Biochemist: The target is a SnoaL-like domain-containing protein from Rhodobacterales, possibly just one domain of it.

Its sequence is: MAVMPNSPTATVGHQAHPIATHCHSDRCCGCIGGAASSERREFQREGQSVQTPSQLHQSGLEFLRAYNQCFYDKDLVALKGLYSSTSFTVFWDNHPNCDSNTLDDHFEKLSTFFSKGKLTESGSVEPLLIEELQTRASSGMLLVTAILRYQSAPIPGVRSSFVLVEEDGRWKALHIHHSFDPNEPA

The starting minibinder, 69 residues long, is: MRRKNYTEEEIAEIIEDFFEAYMAGDLSDEDIEDFRRFLQEDVTPEEFQRHARHVPFMFTGVLLALKSS

Predicted starting complex, target first:
């Protein structure tokens, strides 16, 4: 069965093998006895997670999709699982009372926001389009930036930045900034 | 811009006031229905987009759901 990818954009950059592994002494151990038990170490270097640019892009996309889904579902428990437990800040554009320097403050505001979700039958939030996704990694952090848009009212777009850290084997946000594009509409 | 004579300032104020009342828990069912009709009948798509920035980004989704229902 064909599985549709999402619509976007992810262009694969590393299909070609940039490094064909050179031979070593070719045989996996020449003889019967010894070498069969050696572990392969090329796949794990120094105990760090090593991701290619294409894998980083996919990680950013997966984070944003999960983030979006949590707001669509109004699932505060799942959403909290996407956030760093050690440090968190958020700037929500256009409303000064929505900025937060702690998870507790942020989730108090989100709890109020979602408690009026009685609009949900008529008010299911449409999915956000993710445009211009970029990722950069340095020093154990992953910066994810994108333009987020509602399909039925795409302007103004929102310039969004997420600073992710790896916690418990997953990328989690420690900072989020949303800012409406001031140049839209032109 | 014509049907109920709303100015740009009035549209912005109505949207902001709705969000503030929403967060304060001050909306009746009639308030919500009146606002839904305002979005559907008195605000063009272009006007809505010009004024979407008056509420937090994620609340724009709630407004869109009301406008489409």

What is the site like?

Structural biologist: It is largely hydrophobic and rich in aromatics, including the target's Trp92, Phe113, Tyr150 and Phe180. The binder meets it mainly with helices 1, 3 and 4. All structures and binding effects here are computational predictions, not experimental measurements.

Biochemist: Take G61L, in binder helix 4. The backbone of Gly61 hydrogen-bonds to the target's Tyr150. What happens?

Structural biologist: Predicted binding is sharply reduced, and no reliable pose emerges. Glycine probably lets the helix approach Tyr150 closely, leaving no room for leucine.

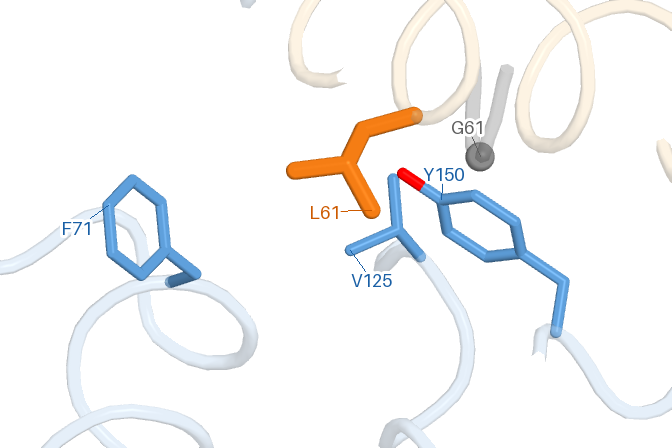
Binder edit G61L near target Phe71, Val125 and Tyr150, with the old side chain gray, the new one orange and target residues blue. In every panel, a dashed line is a polar contact in that particular model; only those that persist from model to model count as bonds in the text.

Biochemist: What about R53L with S69W? Arg53, in helix 3, lies against target Pro156 and Phe180 and hydrogen-bonds to the backbone of Asp181 and Glu184. Ser69, at the binder's tail, touches target Ser122.

Structural biologist: The pair badly underperforms in silico, without a trustworthy pose. Leucine cannot make arginine's side-chain hydrogen bonds, and tryptophan adds bulk, but either edit could be responsible.

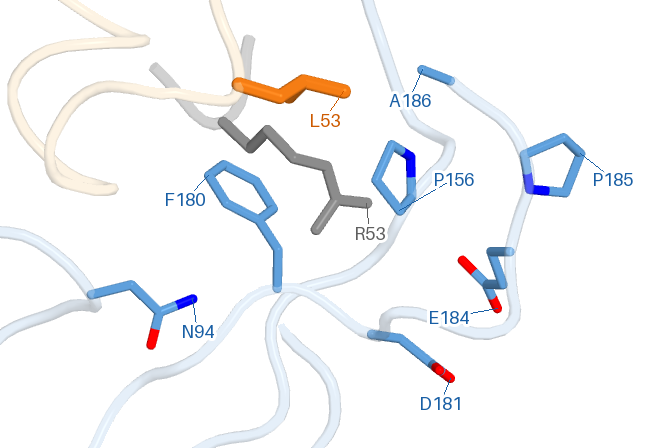
R53L near target Pro156, Phe180, Asp181 and Glu184.

Biochemist: And T60V, in helix 4, where threonine rests against the target's Tyr150?

Structural biologist: Predicted affinity increases, and this variant becomes the running best. Valine keeps that contact. Replacing a hydroxyl with a methyl preserves the shape and probably suits the aromatic neighbor better.

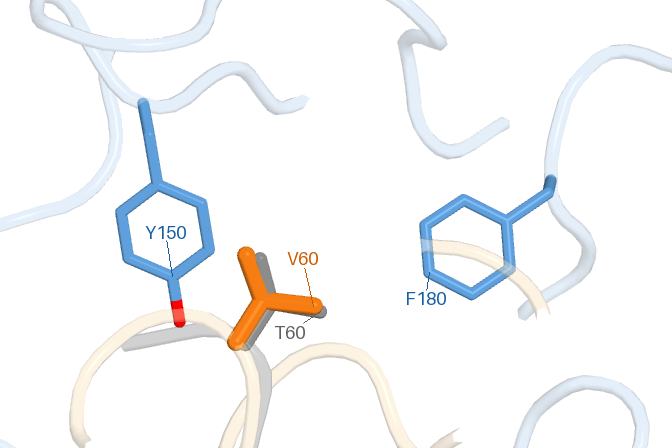
T60V beside target Tyr150 and Phe180.

Biochemist: Lys67, also in helix 4, has no lasting contact with the target. What does K67R do?

Structural biologist: Predicted binding is essentially unchanged, so lysine stays. Arginine keeps the positive charge and finds no steady partner either.

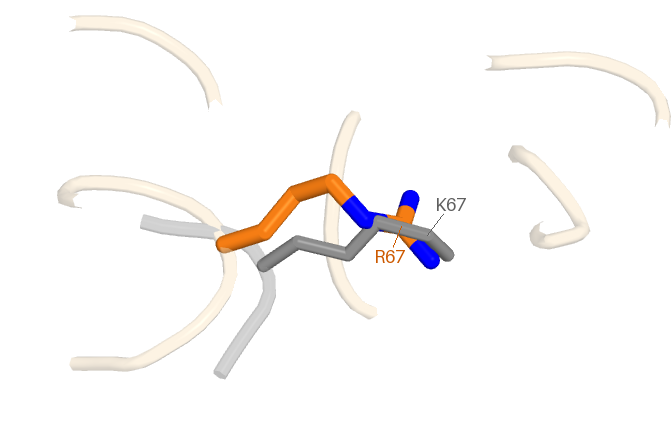
K67R, with no target residue close enough to draw.

Biochemist: How does R53Q fare? In the running best, Arg53 has its earlier contacts, and its backbone also bonds to target Asn94.

Structural biologist: Predicted affinity decreases, and arginine stays. Glutamine still meets Pro156 and Phe180, but the hydrogen bonds disappear, as does binder Ile32's contact with target Leu119. Arginine's reach and hydrogen-bond donors seem to matter, which would also fit the leucine variant.

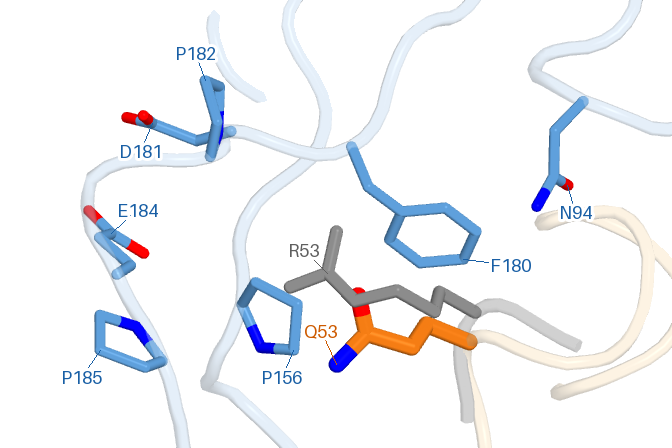
R53Q near target Asn94, Pro156, Phe180, Asp181 and Glu184.

Biochemist: Phe59, in helix 4, sits against the target's Phe113. What comes of F59L?

Structural biologist: It is predicted to destabilize the complex severely, and the pose becomes uncertain. Leucine is hydrophobic too, so the ring's size or flat face may be what counts.

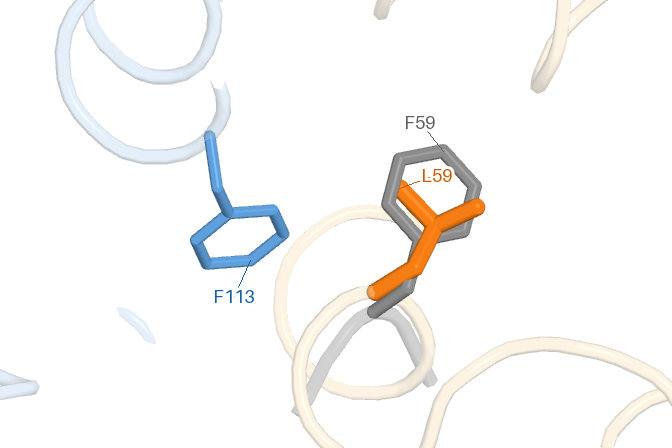
F59L beside target Phe113.

Biochemist: What about P45Q? Pro45, in helix 3, makes no persistent target contact.

Structural biologist: Predicted affinity holds about level, so the running best stands. Glutamine hydrogen-bonds to the backbone of target Ser152, but such a bond may do little more than replace one to water.

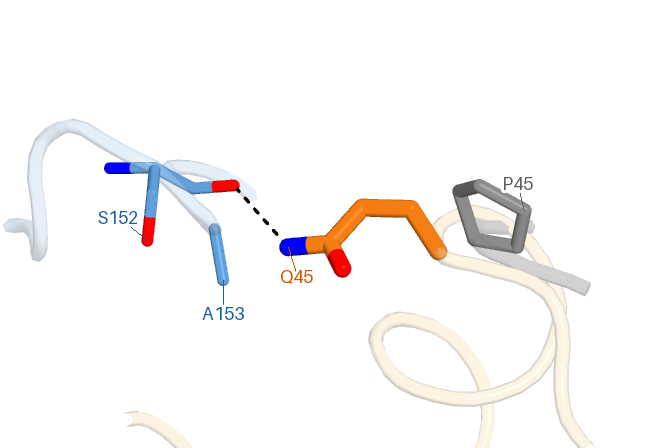
P45Q near target Ser152 and Ala153.

Biochemist: And L64K? Leu64, in helix 4, nestles against target Tyr150 and Ala153.

Structural biologist: Predicted binding is greatly reduced, with no dependable pose. Lysine probably puts a charge where those nonpolar surfaces favor a hydrocarbon.

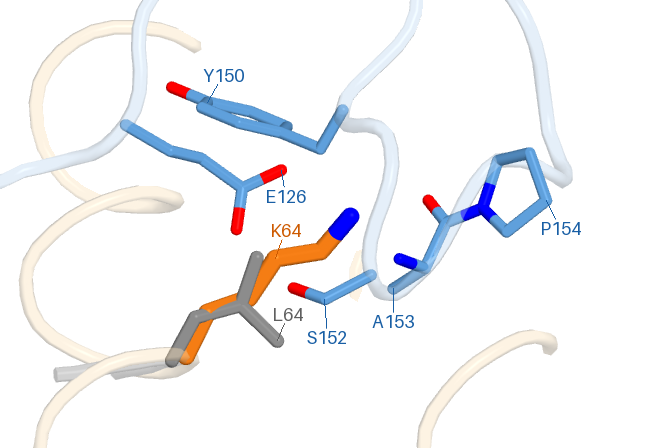
L64K, overlaid on the earlier design's pose, near target Glu126, Tyr150 and Ala153.

Biochemist: Phe48, in helix 3, also touches the target's Ala153. How does F48R do?

Structural biologist: It underperforms in silico by a wide margin, and its placement is unclear. Arginine may cover alanine's methyl poorly or disturb the binder's own packing.

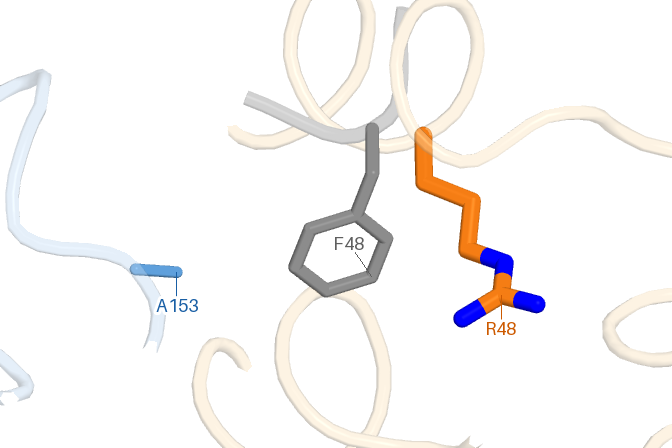
F48R beside target Ala153.

Biochemist: Suppose P45Q comes with M58P. Pro45 has no steady partner, while Met58, in helix 4, contacts target Phe71, Trp92, Phe113 and Leu128.

Structural biologist: Predicted binding is about unchanged, and neither edit is kept. Gln45 again bonds to Ser152. Pro58 retains the aromatic contacts but loses Leu128, while binder Phe57 picks up target Arg149. Proline is probably tolerated because it is nonpolar and sits near the start of the helix, where it disrupts least.

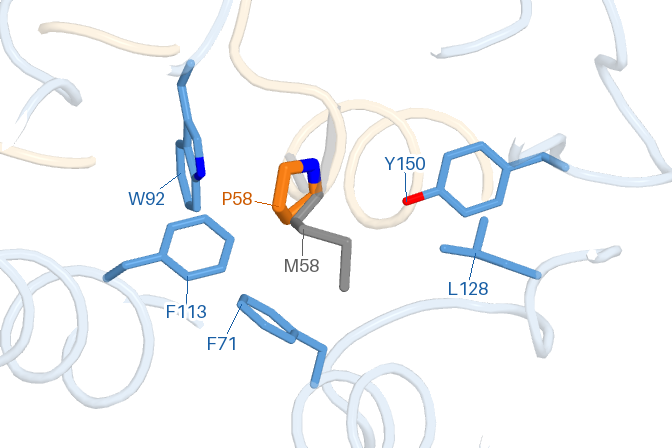
M58P among target Phe71, Trp92, Phe113 and Leu128.

Biochemist: And P45Q with I15F, in helix 1? Neither original residue steadily touches the target.

Structural biologist: Together they are predicted to stabilize the complex, and both join Val60 in the running best. Gln45 bonds to the Ser152 backbone, while Phe15 makes no steady target contact. P45Q alone is neutral, which points to I15F or the combination. Better packing within the binder is possible, but the contacts don't explain the gain.

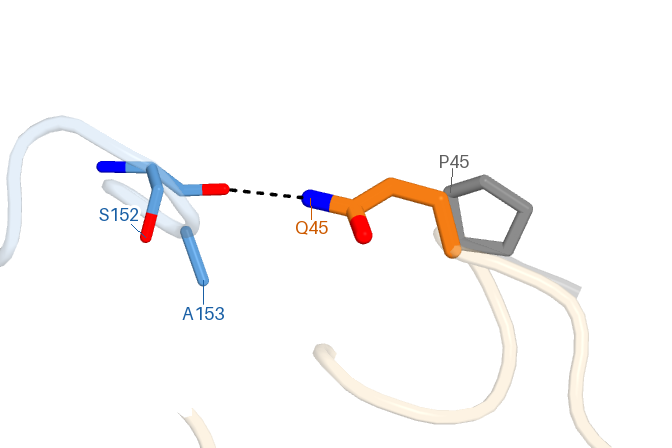
P45Q with target Ser152 and Ala153.

Biochemist: Glu16, in helix 1, also lacks a regular target partner. What does E16T do?

Structural biologist: Predicted affinity stays about the same, so glutamate remains. Threonine has no partner either. Elsewhere, binder Met58 and Ala65 gain target Phe113 and Thr120, respectively, and Arg53 loses its bond to target Asn94, with no evident net effect.

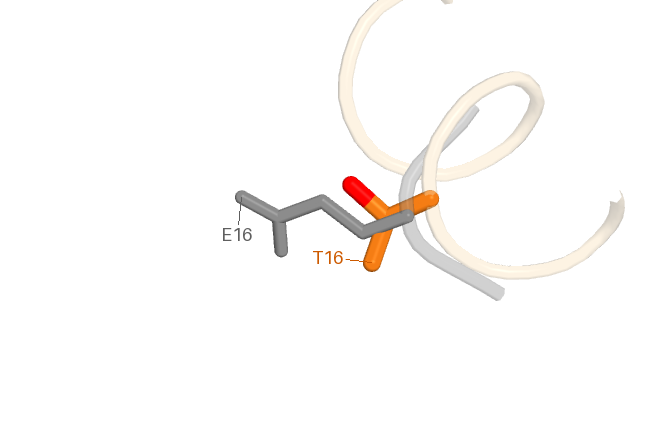
E16T, with no target residue within drawing range.

Biochemist: How about F35L, in helix 2, where phenylalanine has no sustained target contact?

Structural biologist: It performs much like the running best in silico and is not kept. Leucine makes no steady contact, so a smaller hydrophobic residue apparently suffices here. Again binder Met58 gains Phe113 and Arg53 loses Asn94.

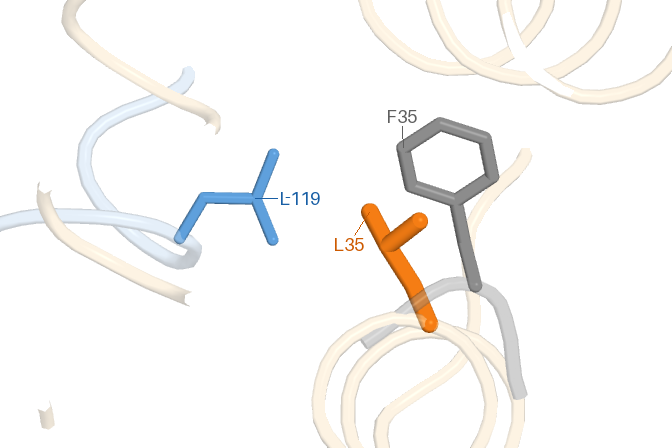
F35L near target Leu119.

Biochemist: Consider A52L with F57Y. Ala52, in helix 3, only grazes target Pro156 and Phe180. Phe57, in helix 4, sits among target Leu128, Leu148, Tyr150, Val158, His178 and Phe180, its backbone bonded to Tyr150.

Structural biologist: Predicted affinity decreases steeply. Leu52 merely brushes the target. Tyr57 loses His178 but adds hydrogen bonds to Asp93 and the backbone of Leu148, Arg149 and Tyr150. Meanwhile binder Gln45 loses Ser152, and Phe48 and Gln49 lose Ala153. Leucine may displace helix 3, or the hydroxyl may suit this hydrophobic pocket poorly; the effects cannot be separated.

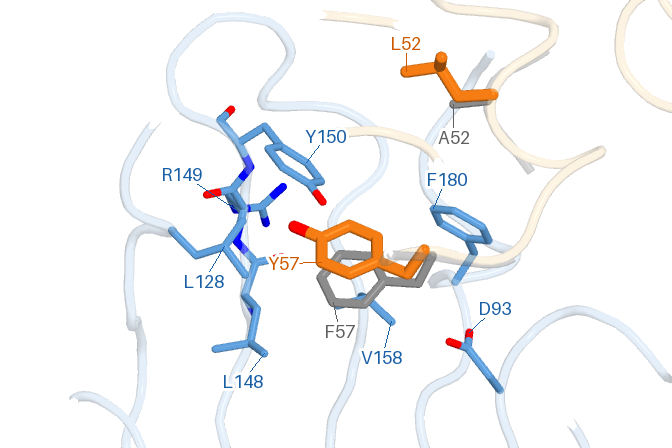
F57Y and A52L, with target Asp93, Leu148, Arg149, Tyr150 and Phe180.

Biochemist: What about F19Y, in helix 1? Phe19 leans on target His95 and Cys98.

Structural biologist: Predicted binding is effectively unchanged, so phenylalanine stays. Tyrosine keeps His95 but loses Cys98. Binder Phe18 gains target Leu119, Glu20 bonds to His95, and Met58 trades Tyr67 and Leu128 for Phe113. These shifts may roughly cancel.

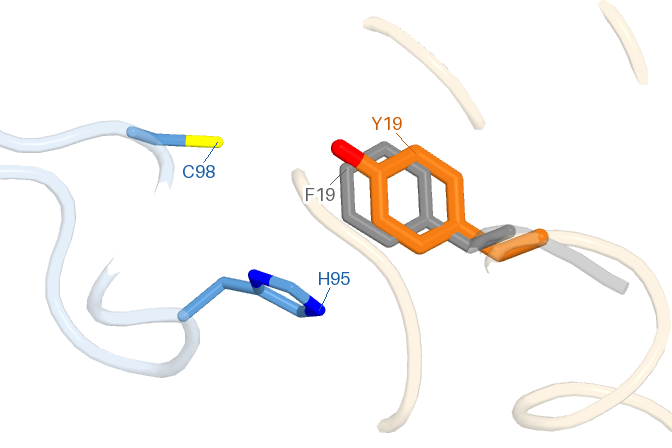
F19Y beside target His95 and Cys98.

Biochemist: Which design is best overall?

Structural biologist: The one carrying I15F, P45Q and T60V. It outperforms the start in silico, with a confidently predicted interface.

Its sequence is: MRRKNYTEEEIAEIFEDFFEAYMAGDLSDEDIEDFRRFLQEDVTQEEFQRHARHVPFMFVGVLLALKSS

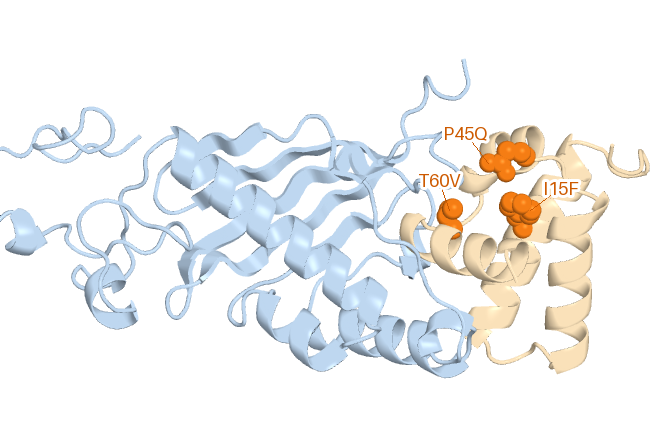
The final complex, with the target pale blue, the binder pale orange and side chains that differ from the start as orange spheres.

Biochemist: So what does this target want from a binder?

Structural biologist: The predictions favor a closely fitting, nonpolar helix 4. Around target Tyr150, that means Gly61 for a close approach, with hydrophobic Val60 and Leu64. Binder Phe57 fills the neighboring pocket and Phe59 offers a ring to target Phe113, while position 58 accepts methionine or proline.

In helix 3, they favor Phe48 against target Ala153 and the long Arg53 reaching the backbone of Asp181 and Glu184. In helix 1, position 19 takes phenylalanine or tyrosine by target His95, and Phe15 is favored alongside Gln45. Tyr22 and Met23 also contact target Phe113, though no variant tests them.

The predictions argue against bulk at binder position 61, positive charge at 48 or 64, shorter side chains at 53, leucine at 59, and pairing Leu52 with Tyr57. Extra hydrogen bonds do not by themselves ensure better predicted binding.